Shaping a nanobody against a CENP-V/GFA domain-containing protein

We start with a 117-residue nanobody that has no well-defined position on its target, a CENP-V/GFA domain-containing protein. All structures and outcomes here are computed predictions and may not reflect real binding.

The target is: MTTKHWYNGSCHCGTVRFRVHLDTHFGTSKCNCTFCWKQRNWNVCGLKPEDFELLAGADLMSTYARKTETFELSHRFCAKCGTHTHGDGYLEEMGGAMVSVRVAALDDLNIEDLVSAPIYYCDGRRDNWWNPPEEIRHL

The starting nanobody is: QWQLVESGGGLVQAGGSLRLSCTASGFLSPNVEIGWYRQTAGNEREWVAFISFFGDTNYADSVKGRFTISRDNAKNTVYLQMNSLKPEDTAVYYCAAANTFNLKASWGQGTPVTVSS

Structure prediction before any mutation:
């Protein structure tokens, strides 16, 4: 039995709106890599396209994309207010398409559920994605 | 620096079983998805099985009902239980991890499996 529920999300100005199907017991993820540090990135990861629906704002959504031989990731943000809302990627090794959403873009997440869920930290600055960095208090 | 290590491969008679392990050099986290692949000589790697952090599983049609993927987070390990093995299952088996947060992928070194008739 899944405990996934649909949550509403948006950018700050309201132009980009979406809903996402997730289970808050999953926990969330942070990383100290340069991208995540500069973006203040805090995500629910491991979602599939069927867990995500863009409701509005496709024409005012901008993308920061990265591709290599083996993966493709697009980070989506509102072109009006700059809020990053979600990311989507393709990685053949994992069955193809995947989605992540920014925790801060979720509008109706229960705060008690959020603070009680684990946060998984990755030391991406040292390419050590399996372990937390020594310092996390600034993330 | 991060590493995945496969183990459990070997020689087995058709109809037999093997359990493969994929152990990470650290803990697994929800932004890391794990899959098993296999490769025969002269062919591209073929996807075999996948397990999400949610515990959702999916299998290639050629192994459905015979293979079971599972995870033990306390041991940072994902398993592939392979039953009713056929000679066609002969391959080098690889686990792969992908960080869906930052699109980092890592492959193990592979563990050979030979199924004799």
């Amino acid at each position: 039995m899944t405990t996934k529920h649909w949550y509403n999300g948006s950018c700050h100005c309201g132009t980009v709106r979406f809903r996402v199907h997730l289970d808050t017991h999953f926990g969330t993820s942070k990383c100290n890599c340069t991208f995540c540090w500069k973006q203040r990135n805090w995500n629910v990861c491991g979602l599939k396209p069927e867990d995500f629906e863009l409701l509005a704002g496709a024409d005012l959504m901008s993308t920061y994309a990265r591709k290599t031989e083996t993966f493709e990731l697009s980070h989506r943000f509102c072109a009006k207010c700059g809020t990053h809302t979600h990311g989507d990627g393709y990685l053949e090794e994992m069955g193809g398409a995947m989605v992540s959403v920014r925790v801060a873009a979720l509008d109706d997440l229960n705060i008690e559920d959020l603070v009680s869920a684990p946060i998984y930290y990755c030391d991406g600055r040292r390419d050590n994605w399996w372990n937390p960095p020594e310092e996390i208090r600034h993330l | 620096q991060w590493q995945l290590v496969e183990s459990g491969g070997g020689l087995v008679q058709a109809g037999g079983s093997l359990r493969l392990s994929c152990t990470a050099s650290g803990f697994l986290s929800p932004n890391v998805e794990i899959g098993w692949y296999r490769q025969t000589a002269g062919n591209e790697r073929e996807w075999v099985a996948f397990i999400s952090f949610f515990g959702d599983t999916n299998y290639a049609d050629s192994v459905k009902g015979r293979f079971t993927i599972s995870r033990d987070n306390a041991k940072n390990t994902v398993y592939l239980q392979m039953n009713s093995l056929k000679p066609e299952d002969t391959a080098v088996y690889y686990c792969a991890a992908a960080n869906t947060f930052n699109l980092k992928a890592s492959w193990g070194q592979g563990t050979p499996v030979t199924v004799s008739s």

Numbering runs sequentially along each chain, without an antibody scheme. Each variant is built from, and compared with, the best design so far, called the reference.

Consider glutamine in place of Asn31 and phenylalanine in place of Glu33, which together improve predicted binding. The nanobody now settles, with these CDR1 residues at the interface: Gln31 against target Cys122, Phe33 against target Gly46 and Met94. A ring plausibly suits that nonpolar patch better than a charge. This becomes the reference.

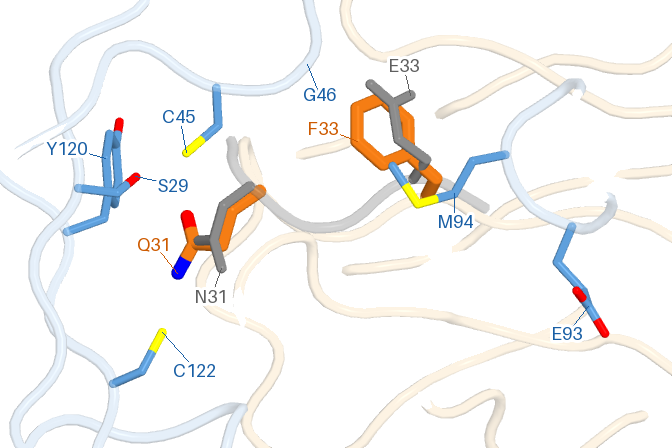
Replacements Gln31 and Phe33 near target Gly46, Met94 and Cys122, with old side chains gray, new ones orange and target residues blue. Throughout, dashed lines are the polar contacts of just the one model drawn; a bond that most other predictions lack is treated as absent in the text.

Put simply, arginine in place of both Asn99 and Phe101 is expected to loosen the grip. In CDR3, Asn99 had hydrogen-bonded to the backbone of target Trp129, while Phe101 nestled among target residues including Cys31, Cys36 and Cys122. The nanobody now loses its defined position, perhaps because charges fit that pocket poorly. We keep the reference.

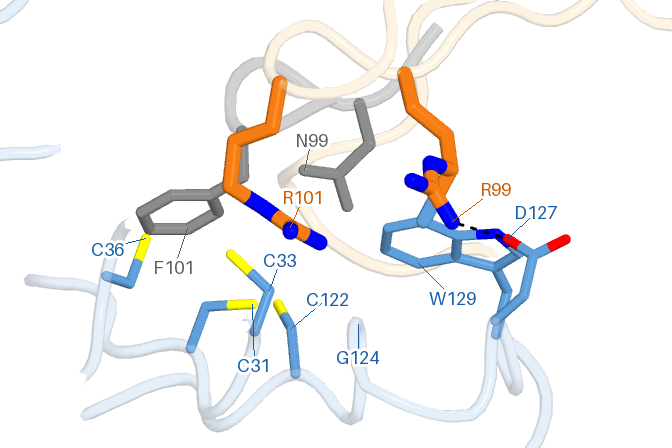
Arginines at 99 and 101, with target Cys31, Cys36 and Trp129.

With aspartate in place of Gly26 and asparagine in place of Gln31, the modelled complex seems more loosely bound. Gly26 only grazed target Trp130 and Asn131, and Gln31 rested on target Cys122. No reliable arrangement remains to show which replacement matters, and neither is kept.

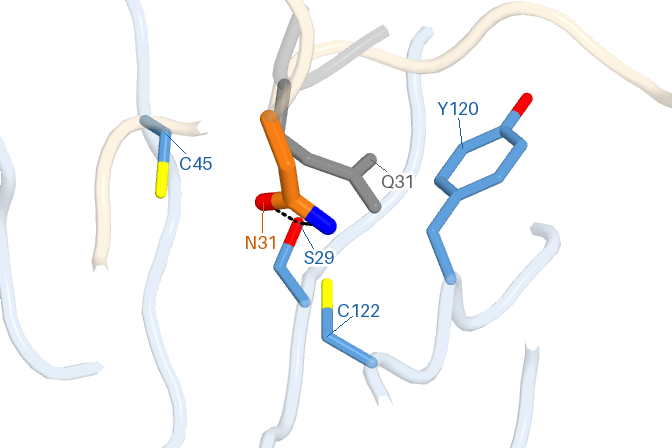
Asparagine replacing Gln31, with target Tyr120 and Cys122.

The short version for histidine in place of Gln31 and glutamate in place of Asn102: worse predicted binding. The old residues lay against target Cys122 and Trp129, respectively. The placement again becomes uncertain, and the reference stands.

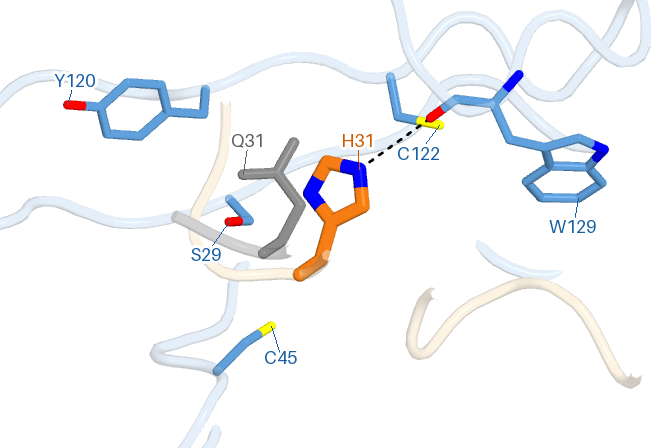
Histidine replacing Gln31, with target Cys122 and Trp129.

Owing to lysine in place of Pro30 and asparagine in place of Gln31, the modelled complex weakens. Contacts with target Tyr120 and Cys122 give way to an unsettled interface, so we drop both. Every design with Asn31 has lacked a clear position, though always with another difference present.

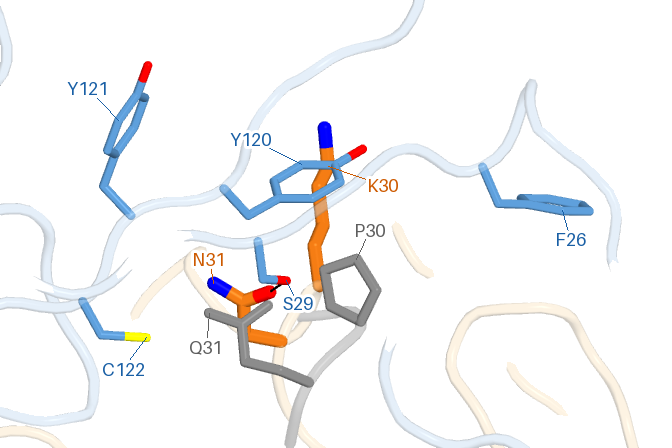
Replacements Lys30 and Asn31, with target Tyr120 and Cys122.

Introduced into the reference, tryptophan in place of Pro30 and methionine in place of Ser106 produce a predicted loss in binding. Pro30 had leaned on target Tyr120 and Ser106 had brushed target Trp130, but now no dependable fit emerges. Proline's rigidity may help shape CDR1, and the reference retains it.

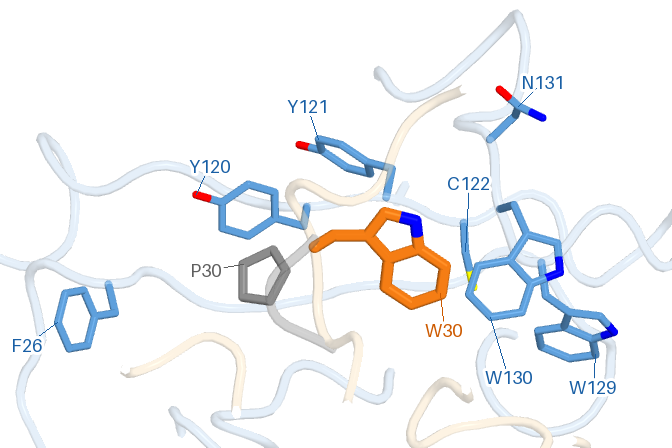
Tryptophan replacing Pro30, with target Tyr120 and Trp130.

Consider histidine in place of Gln31 and alanine in place of Thr57, which leave predicted binding about the same. His31 keeps target Cys122, adds Cys45 and Tyr120, and hydrogen-bonds to target Ser29. Binder Lys104 gains a salt bridge to target Asp127, while position 57 makes no lasting contact either way. The reference stays, but histidine looks tolerable, which casts suspicion on Glu102 in the earlier pairing.

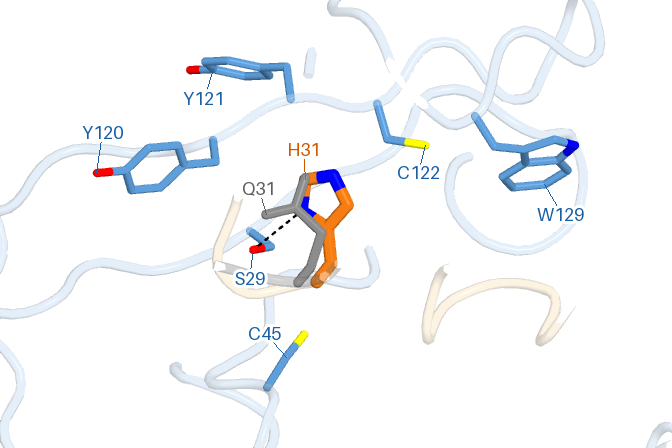
Histidine replacing Gln31, with target Ser29, Cys45 and Tyr120.

Put simply, serine in place of Phe50 and valine in place of Phe54 are expected to leave the grip much as before. In CDR2, position 50 trades packing on target Met94 and Gly95 for a hydrogen bond to the Glu93 backbone. Position 54 keeps target Phe26 but loses Gly46 and Leu47. New polar contacts, including that same Lys104 salt bridge, may compensate. Neither replacement is carried forward.

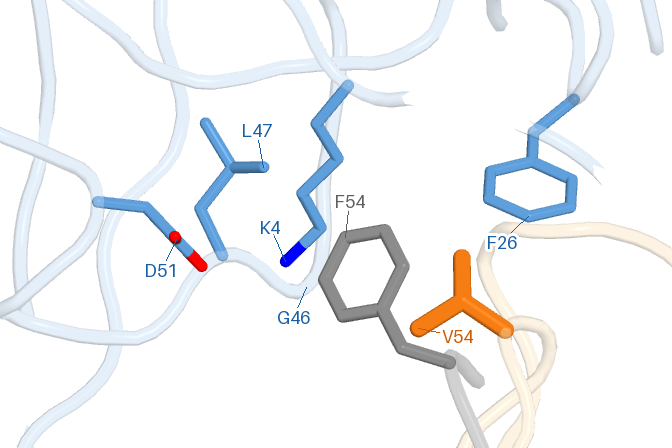
Valine replacing Phe54, with target Phe26, Gly46 and Leu47.

With histidine in place of Gln31 and valine in place of Ala105, the modelled complex seems more tightly bound. His31 again bonds to target Ser29 and packs more broadly, and the Lys104 salt bridge returns. Position 105 leaves target Glu93 and just skims Trp130. These contacts do not explain why this pairing outdoes the one with Ala57. It is our new reference.

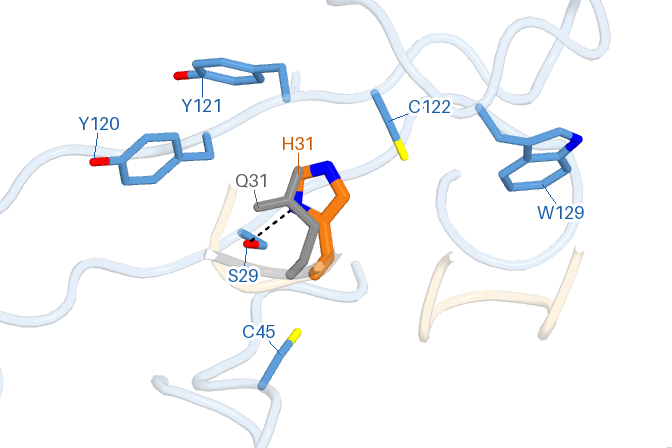
Histidine replacing Gln31, with target Ser29, Tyr120 and Cys122.

The short version for tyrosine in place of Phe54 and valine in place of Ala98: much better predicted binding. In the current reference, Phe54 meets only target Phe26. Tyr54 also reaches Cys45, Gly46 and Leu47, and hydrogen-bonds to the Cys45 backbone. Position 98 shifts from target Met94 to Leu91, which binder Phe33 now touches too. The polar anchor and fuller hydrophobic packing may both contribute, and both replacements enter the reference.

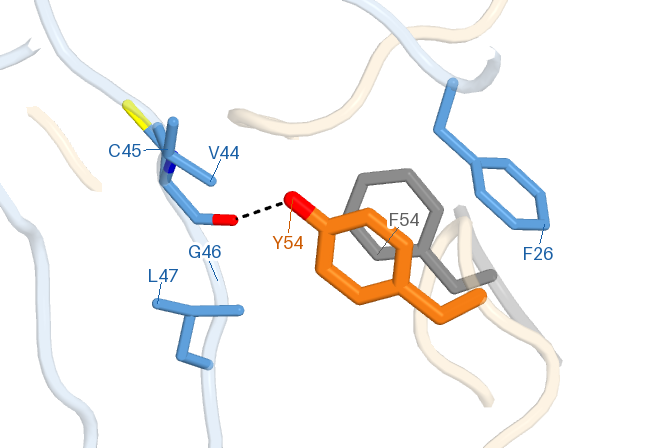
Tyrosine replacing Phe54, with target Phe26, Cys45 and Leu47.

Owing to glutamate in place of Phe33 and tryptophan in place of Phe101, the modelled complex weakens sharply. Glu33 keeps target Met94 but gives up Gly46, Leu91 and Met98, and binder Asp56 loses its salt bridge to target Lys48. Trp101 retains the pocket contacts and adds target Asn41 and Asn43. Charge on a greasy patch is the likelier culprit, though crowding at 101 remains possible. We keep neither.

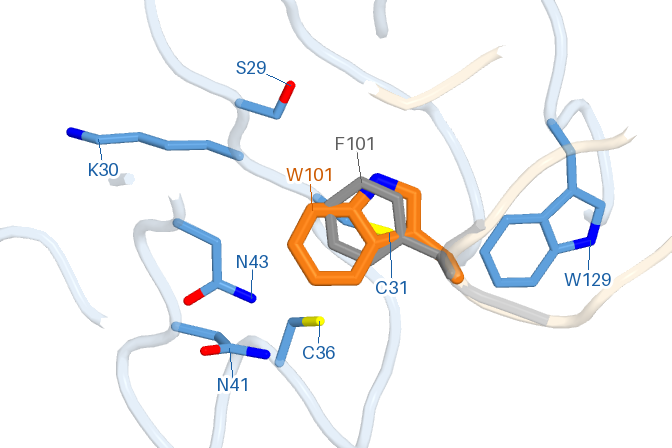
Tryptophan replacing Phe101, with target Cys36, Asn41 and Asn43.

Introduced into the reference, glycine in place of the binder's Ser29 and tyrosine in place of Phe101 produce no net change in predicted binding. Gly29 nearly lets go of target Tyr120. Tyr101 loses target Lys30 but hydrogen-bonds to the backbone of target Ser29, so the pocket appears to accept a hydroxyl. The reference is unchanged.

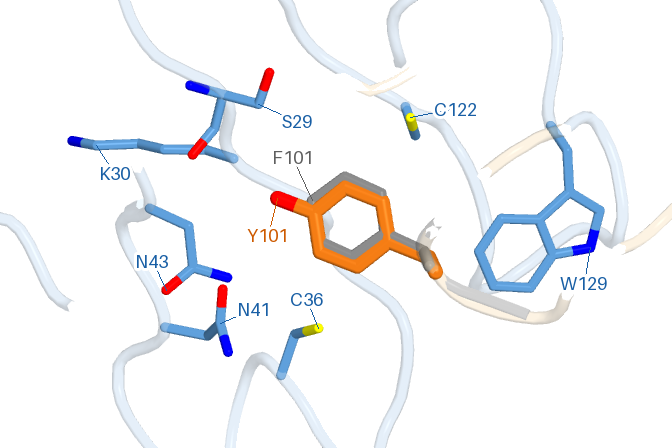
Tyrosine replacing Phe101, with target Ser29, Lys30 and Trp129.

Consider leucine in place of Phe33 and glutamine in place of Asn102, which worsen predicted binding. Gln102 still lies against target Phe71 and Trp129, but Leu33 holds only target Met94, and binder Val98 and Leu103 lose packing too. Hydrophobicity alone seems insufficient at 33, and we set this variant aside.

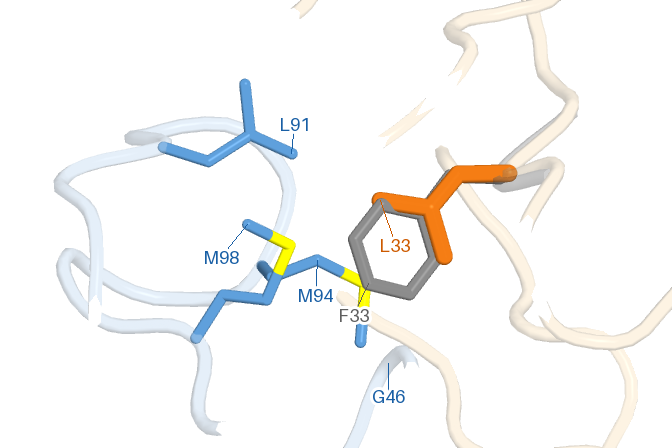
Leucine replacing Phe33, with target Leu91, Met94 and Met98.

Put simply, tyrosine in place of Phe33 and asparagine in place of Lys104 are expected to leave the binder sticking about as before. Tyr33 preserves all the ring's contacts. Asn104 forfeits the salt bridge to target Asp127, suggesting that it is dispensable, although a new backbone hydrogen bond from binder Trp2 to target Asn131 may offset it. The reference holds.

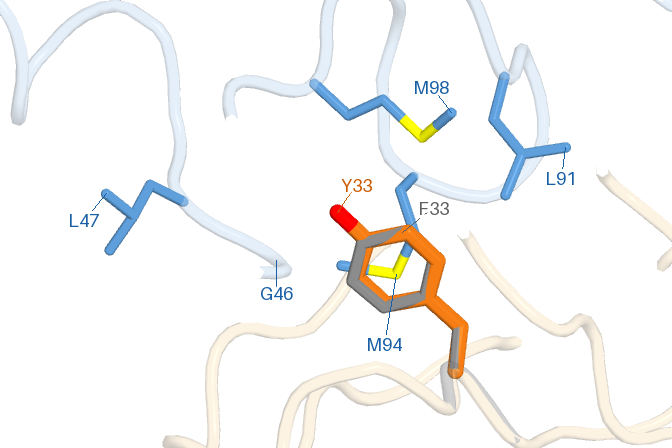
Tyrosine replacing Phe33, with target Gly46, Leu91 and Met94.

With lysine in place of the binder's Ser29 and proline in place of Phe33, the modelled complex seems far more loosely bound. Lys29 still meets target Tyr120, but Pro33 retains only target Met94, and binder Asn58 loses its hydrogen bond to the backbone of target Glu92. Removing the aromatic ring probably leaves a gap, and proline may distort the backbone. Neither is kept.

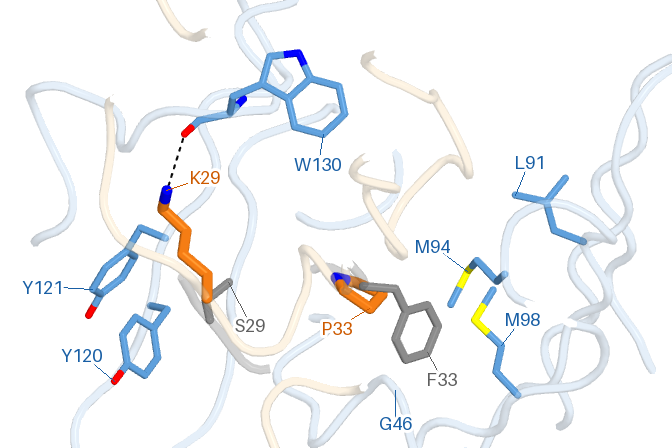
Replacements Pro33 and Lys29, with target Leu91, Met94 and Tyr120.

The best design overall carries His31, Phe33, Tyr54, Val98 and Val105, and is predicted to bind far better than the start, with a well-defined interface.

Its sequence is: QWQLVESGGGLVQAGGSLRLSCTASGFLSPHVFIGWYRQTAGNEREWVAFISFYGDTNYADSVKGRFTISRDNAKNTVYLQMNSLKPEDTAVYYCAAVNTFNLKVSWGQGTPVTVSS

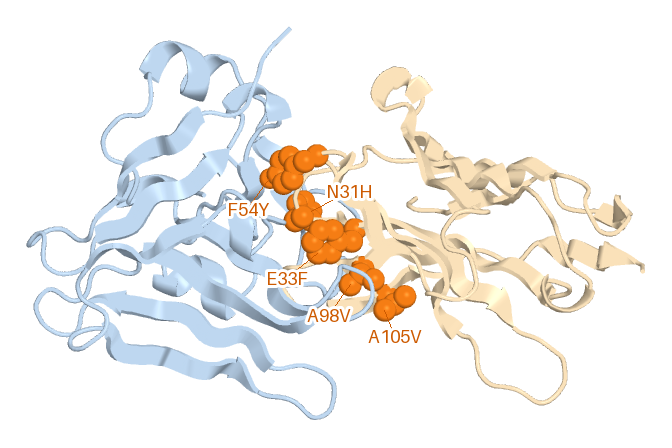
The final complex, target pale blue and binder pale orange, with side chains that differ from the start as orange spheres.

So what does this target want? The predictions favor phenylalanine or tyrosine at binder position 33, covering target Leu91, Met94 and Met98, and again at 101, in the cysteine-lined pocket beside target Trp129. They favor packing combined with a hydrogen bond at 31 and 54, with histidine reaching target Ser29 and tyrosine reaching target Cys45, alongside a compact hydrophobic residue at 98. Binder Pro30, Asn99 and a neutral residue at 102 look worth preserving. Because replacements came in pairs, individual roles remain inferences, but the predictions argue against asparagine at 31, charges at 99, 101 or 102, and, most consistently, losing the aromatic ring at 33.